# Minibinder design against a PadR family transcriptional regulator

The starting design is a 64-residue minibinder that rests its first and third helices against a PadR family transcriptional regulator from Actinomycetes. All structures and binding effects here are computed estimates that await experimental confirmation.

Target sequence: MQEPTFLILTALAAEPAHGYGVIRAVETLSNGDVVLRPGTLYGALDRLAEQGLVEVDREEAIDGRLRRYYRLTDSGAAALAAQVARLRRNADAAEARLRRPAGGPALGPAQPGMA

Starting design: MSPKAREFFAKVHEFEDSTSIERKRELLDELKRMAEEDPGALPNGPGRQKIIINDLEEVLAKLQ

A model of the two together, with the target as the first chain:
Amino acid sequence: MQEPTFLILTALAAEPAHGYGVIRAVETLSNGDVVLRPGTLYGALDRLAEQGLVEVDREEAIDGRLRRYYRLTDSGAAALAAQVARLRRNADAAEARLRRPAGGPALGPAQPGMA
Amino acid sequence: MSPKAREFFAKVHEFEDSTSIERKRELLDELKRMAEEDPGALPNGPGRQKIIINDLEEVLAKLQ
Repeated sequence: MQEPTFLILTALAAEPAHGYGVIRAVETLSNGDVVLRPGTLYGALDRLAEQGLVEVDREEAIDGRLRRYYRLTDSGAAALAAQVARLRRNADAAEARLRRPAGGPALGPAQPGMA
Repeated sequence: MSPKAREFFAKVHEFEDSTSIERKRELLDELKRMAEEDPGALPNGPGRQKIIINDLEEVLAKLQ
């Protein structure tokens, strides 16, 4: 899963949002590192909808302008949770290797079954 | 992608690349005209062009 896609799903996990609302949420979640272009967002939303990970929540008129709100589906929430678990495993593996000096001792006779 | 859908998104990309508020406004007006002239240009439902245009208007409003 690409980082922009992960951030879009994360934004929609909190509440349904329309296109600009997603752009703002992704920028906030990434501390300004990811600023989605509108065209990139619409392409990503189309792909996520085709995968059944997001869907239209509602449409409403705000000041006479139609807005379309998107929401995370149950499958989208499951995919997001699976990616969170993957990122945590990878982060743990990297941290473990950063703590071990070069040429450290071989693994002991028994290891924990975790990480 | 259909030629009409490609033309619409080309204008969206031009909006994104423009640094001029005045030029962004002009591009939104062109996108509005395209949506009125061909409401079915994009796949996956009527009114999709209007949804996109409204999102771009909100982007522009925040730049002013």

Binder Phe9, Ile52 and Asp55 gather around target Tyr42, while salt bridges reach target Arg37, Asp46, Arg65 and Arg67. Each design is made from, and compared with, the baseline, meaning the best design so far.

Design 1. Isoleucine goes in place of Asn54, a third-helix residue that lies against target Arg65 and hydrogen-bonds to the Leu66 backbone. The design ranks worse. No reliable pose emerges; a branched hydrophobic side chain may suit this polar spot poorly.

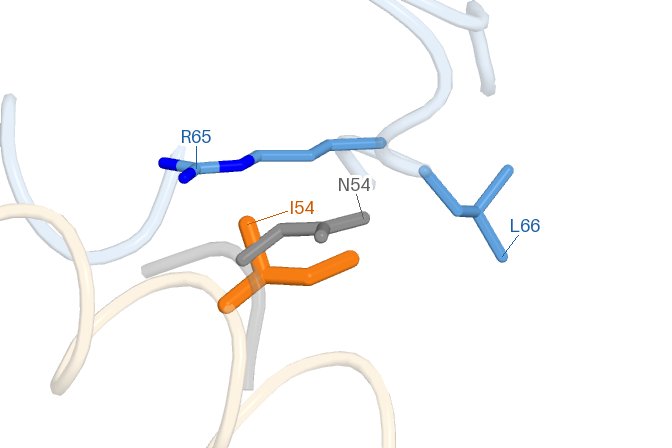
Isoleucine (orange) in place of Asn54 (gray), with target Arg65 and Leu66 (blue). Here and below, any dashes link polar atoms that lie close in one sampled model; the text follows the consensus of the predictions, so the two can differ.

Design 2. Glutamine stands in place of Asp55, which touches target Gly19 and hydrogen-bonds to Tyr42. Predicted affinity is lower. The binder's placement is uncertain, but the tyrosine hydroxyl may prefer a short, charged acceptor.

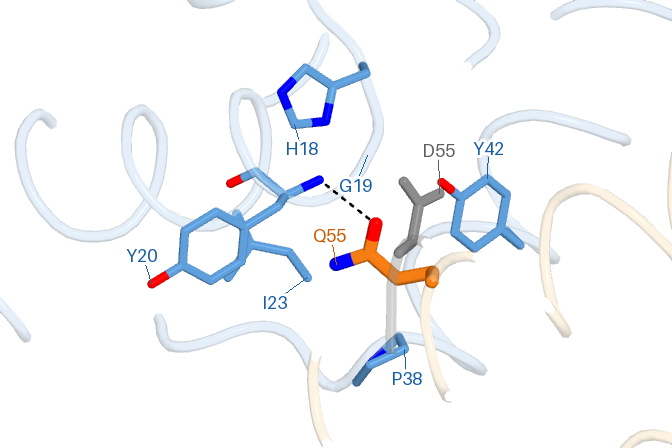
Glutamine in place of Asp55, with target Gly19, Tyr20 and Tyr42.

Design 3. The third helix takes glutamine in place of Arg48, the salt-bridge partner of target Asp46. The modelled interface improves greatly, and this becomes the baseline. Gln48 hydrogen-bonds to target Arg68 and Tyr70, and a neutral amide probably sits more easily beside Arg68 than another positive charge. The pose shifts: binder Phe9 gains target Gly43 and Asp46, and binder His13 meets Gly39, while some contacts with target Pro38, Leu66 and Gly19 disappear.

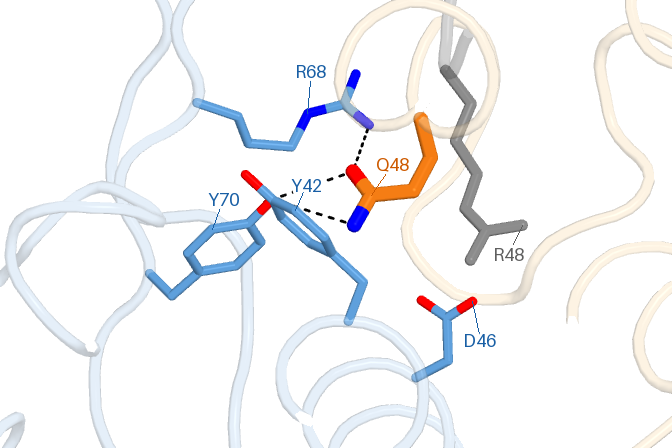
Glutamine in place of Arg48, with target Asp46, Arg68 and Tyr70.

Design 4. This design has tryptophan in place of Ile51, glutamate in place of Asp55 and isoleucine in place of Leu56. Ile51 touches target Tyr42, Leu66 and Arg68, Asp55 meets Tyr20 and Tyr42, and Leu56 meets Pro38. It ranks far worse and has no dependable pose. Crowding is plausible, though no substitution can be singled out.

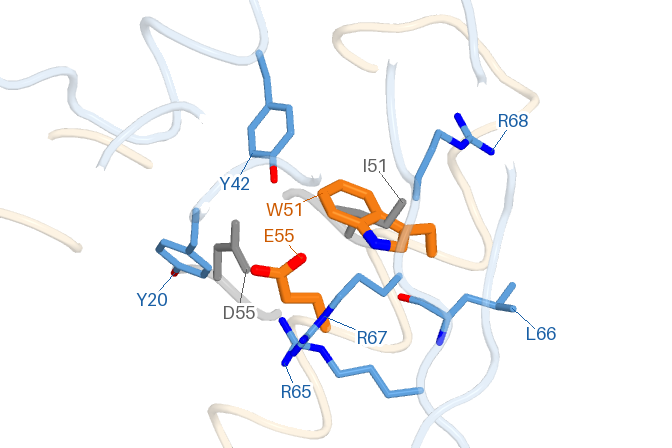
Tryptophan in place of Ile51 and glutamate in place of Asp55, with target Tyr42, Leu66 and Arg68.

Design 5. Glutamate goes in place of Asn44, a loop residue that touches target Tyr70 and hydrogen-bonds to Asp46, the Leu45 backbone and, through its own backbone, Arg68. This is predicted to impair binding severely. The complex is poorly defined; repulsion from target Asp46 may contribute.

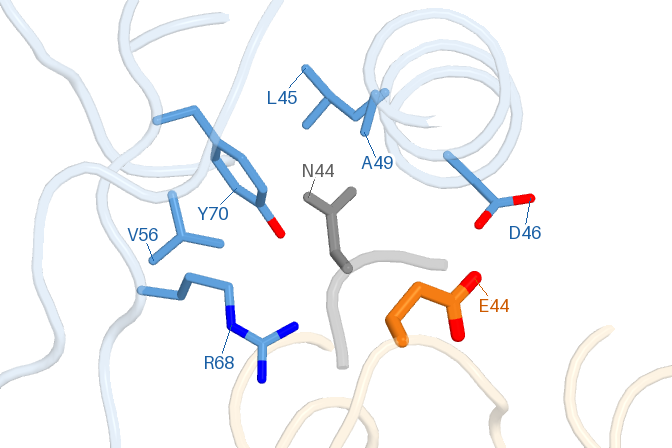
Glutamate in place of Asn44, with target Leu45, Asp46 and Arg68.

Design 6. Glycine appears in place of Asn54, which still leans on target Arg65. Predicted affinity is essentially unchanged, and the baseline stays. Gly54 only grazes Arg65, while the binder's Asn44 backbone gains a hydrogen bond to target Asp46. The Asn54 side chain seems dispensable.

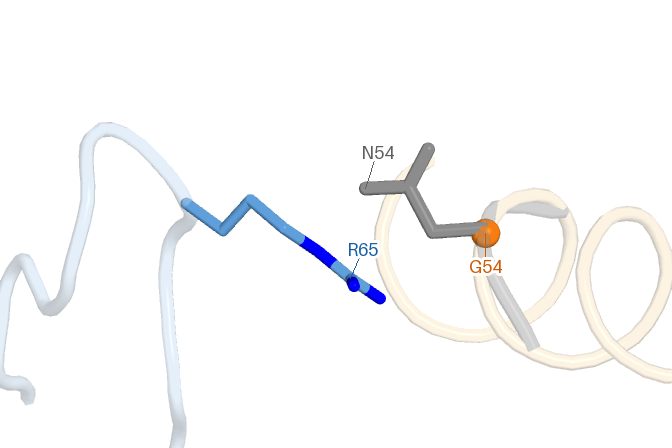
Glycine in place of Asn54, with target Arg65.

Design 7. The loop takes threonine in place of Asn44, which contacts target Leu45, Asp46, Arg68 and Tyr70. The modelled interface deteriorates sharply. Thr44 keeps only the backbone bond to Arg68, perhaps because branching near the backbone fits this loop badly.

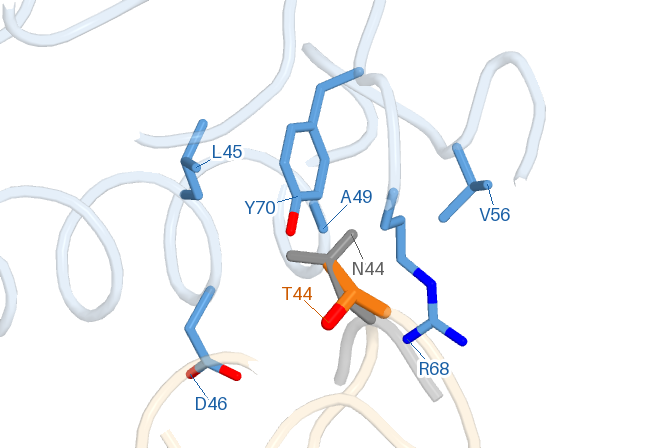
Threonine in place of Asn44, with target Asp46, Arg68 and Tyr70.

Design 8. Glycine goes in place of Asn44, amid the same hydrogen bonds to target Leu45, Asp46 and Arg68. The design ranks far worse. It cannot be placed reliably, possibly because glycine makes the loop too flexible.

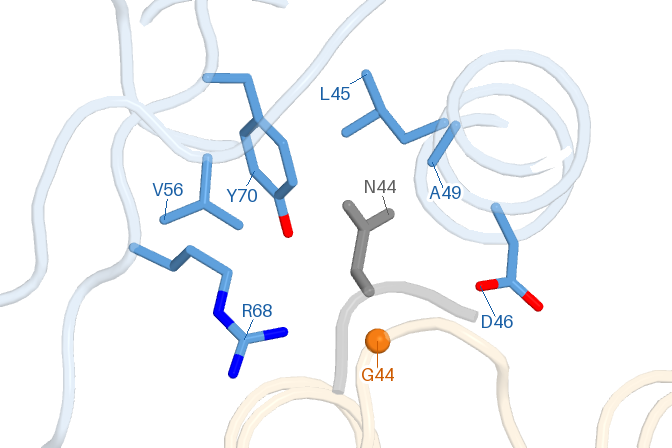
Glycine in place of Asn44, with target Leu45, Asp46 and Arg68.

Design 9. Valine in place of Phe9 joins glutamate in place of Asp17 and proline in place of Asp55. Phe9 covers target Tyr42, Gly43 and Asp46, Asp17 pairs with Arg37, and Asp55 bonds to Tyr42. Predicted affinity is much lower, with no settled pose. Proline may disrupt the third helix and valine may leave a gap, but their effects cannot be separated.

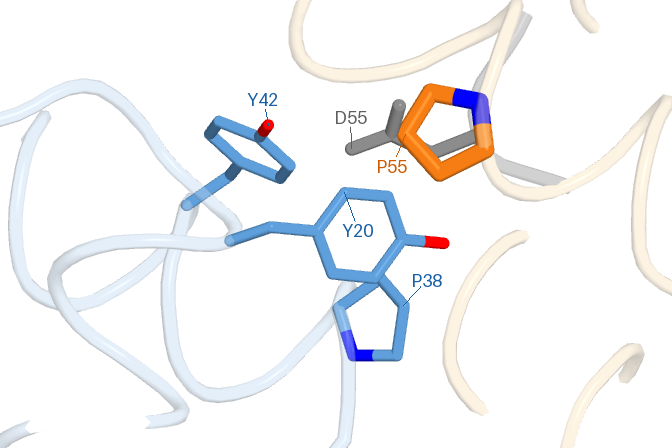
Proline in place of Asp55, laid onto the baseline pose, with target Tyr20, Pro38 and Tyr42.

Design 10. Alanine stands in place of Gln48, the hydrogen-bond partner of target Arg68 and Tyr70. The modelled interface deteriorates greatly. Ala48 scarcely reaches Arg68, and binder Asn54 leaves target Arg65, suggesting that the amide helps anchor this helix.

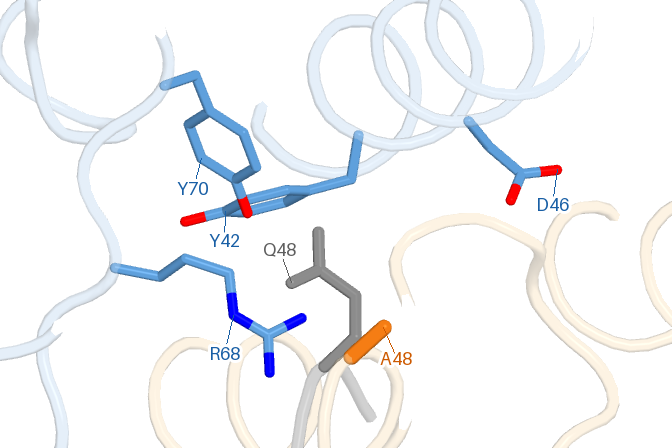
Alanine in place of Gln48, with target Arg68 and Tyr70.

Design 11. Leucine goes in place of Gln48, beside the same target Arg68 and Tyr70. The result ranks far worse and lacks a trustworthy pose. Leucine has similar bulk but no side-chain hydrogen bonding, so filling the space is apparently insufficient.

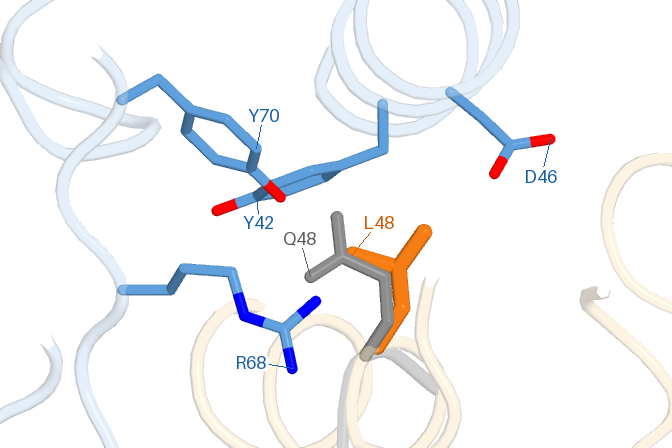
Leucine in place of Gln48, with target Arg68 and Tyr70.

Design 12. This design carries tyrosine in place of Phe9, phenylalanine in place of Gln48 and glutamine in place of Glu57. Phe9 lies over target Tyr42, Gly43 and Asp46, Gln48 bonds to Arg68 and Tyr70, and Glu57 brushes Arg65. Predicted affinity is far lower. Tyr9 adds hydrogen bonds to target Asp46 and the Tyr42 backbone, Phe48 meets Tyr42, Asp46 and Tyr70, and Gln57 has no lasting contact. Losing the Gln48 bonds may outweigh these gains, though that is not isolated here.

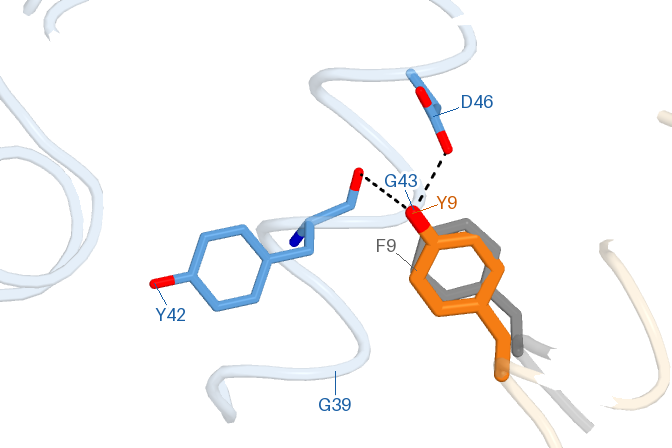
Tyrosine in place of Phe9, with target Tyr42, Gly43 and Asp46.

Design 13. Arginine in place of Met1 accompanies threonine in place of Ser2 and valine in place of Leu56. Met1 rests on target Arg47 and bonds through its backbone to Glu50, Ser2 grazes Glu50, and Leu56 touches Pro38. Together they are predicted to impair binding greatly. Arg1 hardly reaches Glu50, Thr2 has no stable contact, and Val56 still touches Pro38. Repulsion between binder Arg1 and target Arg47 is one possible cause.

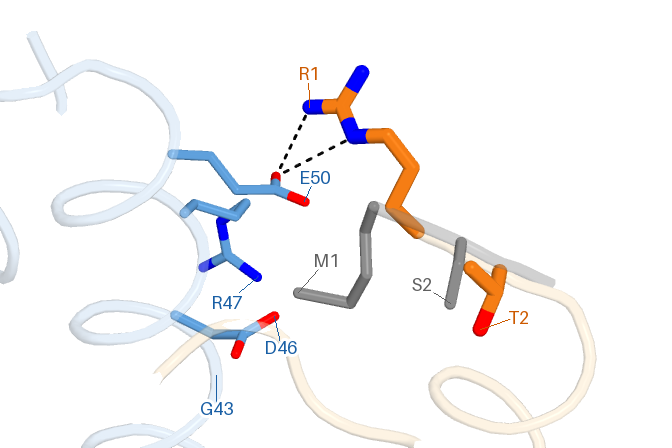
Arginine in place of Met1 and threonine in place of Ser2, with target Arg47 and Glu50.

Design 14. Methionine goes in place of Ile52, which presses against target Tyr42. The design ranks far worse, and its pose is uncertain. A long, flexible chain may support the ring less well than compact isoleucine.

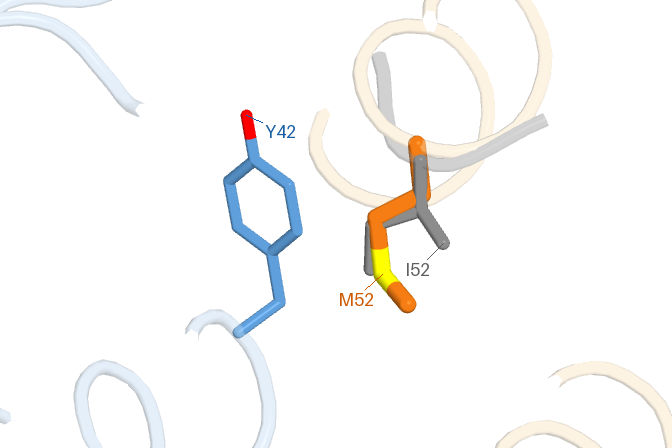
Methionine in place of Ile52, with target Tyr42.

Design 15. The third helix takes tyrosine in place of Gln48, threonine in place of Ile51 and valine in place of Ile52. The original residues together contact target Tyr42, Leu66, Arg68 and Tyr70. The modelled interface deteriorates severely, leaving no clear arrangement. Lost amide bonds and reduced hydrophobic packing could both contribute.

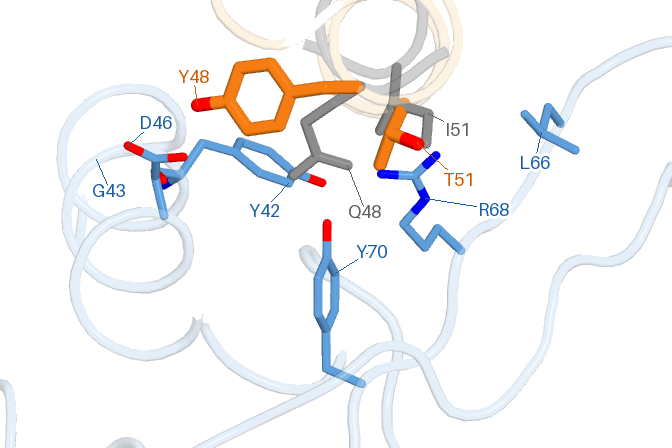
Tyrosine in place of Gln48 and threonine in place of Ile51, with target Tyr42, Leu66, Arg68 and Tyr70.

Design 16. Serine in place of Val12 comes with tyrosine in place of Leu42 and valine in place of Leu56. Val12 in the first helix skims target Gly39, Leu42 in the loop skims Asp46, and Leu56 touches Pro38. Predicted affinity is much lower, without a reliable pose. These modest contacts do not explain the result; the binder's own fold may suffer.

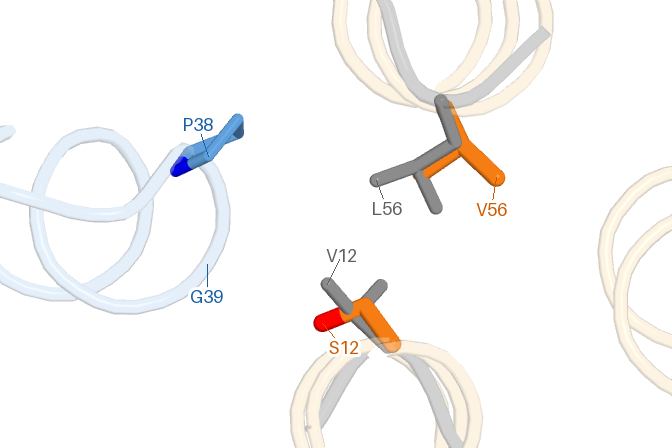
Serine in place of Val12 and valine in place of Leu56, laid onto the baseline pose, with target Pro38 and Gly39.

Design 17. Leucine stands in place of Ile52, against target Tyr42. This is predicted to impair binding substantially, and the binder's position is unresolved. Since the residues are isomers, shape probably matters here beyond hydrophobicity.

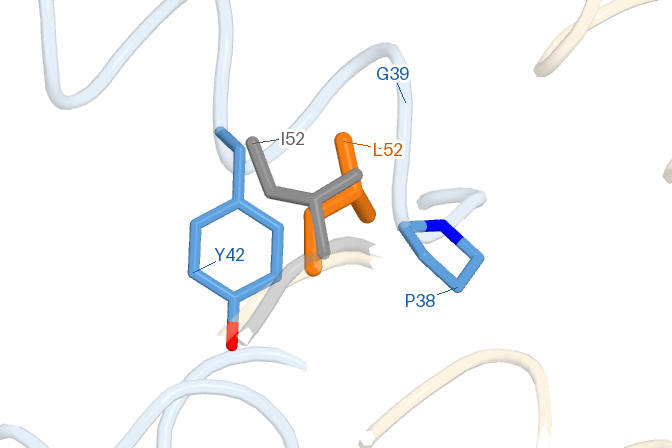
Leucine in place of Ile52, with target Pro38, Gly39 and Tyr42.

Design 18. Alanine goes in place of both Pro43 and Asn44, with glycine in place of Asn54. Pro43 touches target Asp46 and Glu50, Asn44 contacts Leu45, Asp46, Arg68 and Tyr70, and Asn54 meets Arg65. The design ranks better and becomes the baseline. Through their backbones, both alanines hydrogen-bond to target Asp46, Ala44 also to Arg68, and Gly54 to Arg65. Binder Met1 gains target Gly43 and Gln48 settles against Tyr70, while Ile51 leaves Tyr42. Small residues may let the backbone approach closely, and alanine offers a backbone NH that proline lacks, but the credit belongs to the combination.

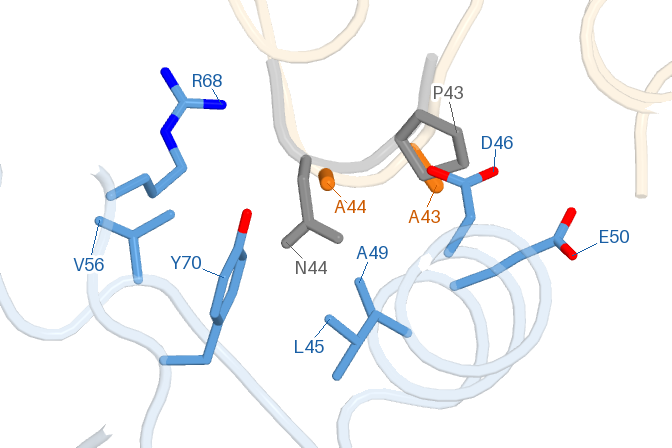
Alanine in place of both Pro43 and Asn44, with target Asp46, Glu50 and Arg68.

Design 19. Arginine goes in place of Leu56, now only lightly touching target Pro38. The modelled interface deteriorates greatly, with no dependable pose. So slight a contact explains little; the charge may disturb the binder's own packing.

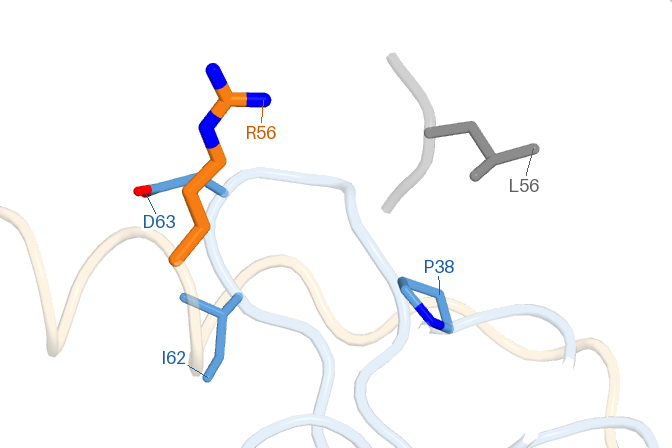
Arginine in place of Leu56, laid onto the baseline pose, with target Pro38, Ile62 and Asp63.

Design 18 is the best overall and ranks far better than the start. It carries Ala43, Ala44, Gln48 and Gly54, and its interface is predicted with confidence.

Final design: MSPKAREFFAKVHEFEDSTSIERKRELLDELKRMAEEDPGALAAGPGQQKIIIGDLEEVLAKLQ

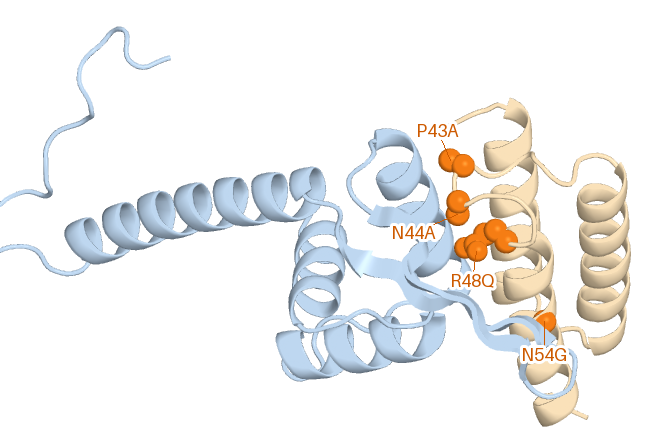
The final complex, with the target pale blue, the binder pale orange and side chains that differ from the start as orange spheres.

The predictions most clearly favor glutamine at binder position 48, hydrogen-bonding to target Arg68 and Tyr70, over arginine, alanine or leucine. Against target Tyr42 they favor isoleucine at 52 and aspartate at 55, where even similar residues fare worse. The best design also keeps aromatic Phe9 over target Tyr42, hydrophobic Ile51 against Leu66 and Arg68, and acidic residues facing Arg37 and Arg65, although the separate value of those contacts is untested.

In the binder's loop, the predictions favor alanines at 43 and 44 that present backbone to target Asp46 and Arg68, in combination with Gly54. They disfavor glutamate, threonine or glycine at 44, isoleucine at 54 and arginine at 56, where leucine is best retained despite its slight contact with the target.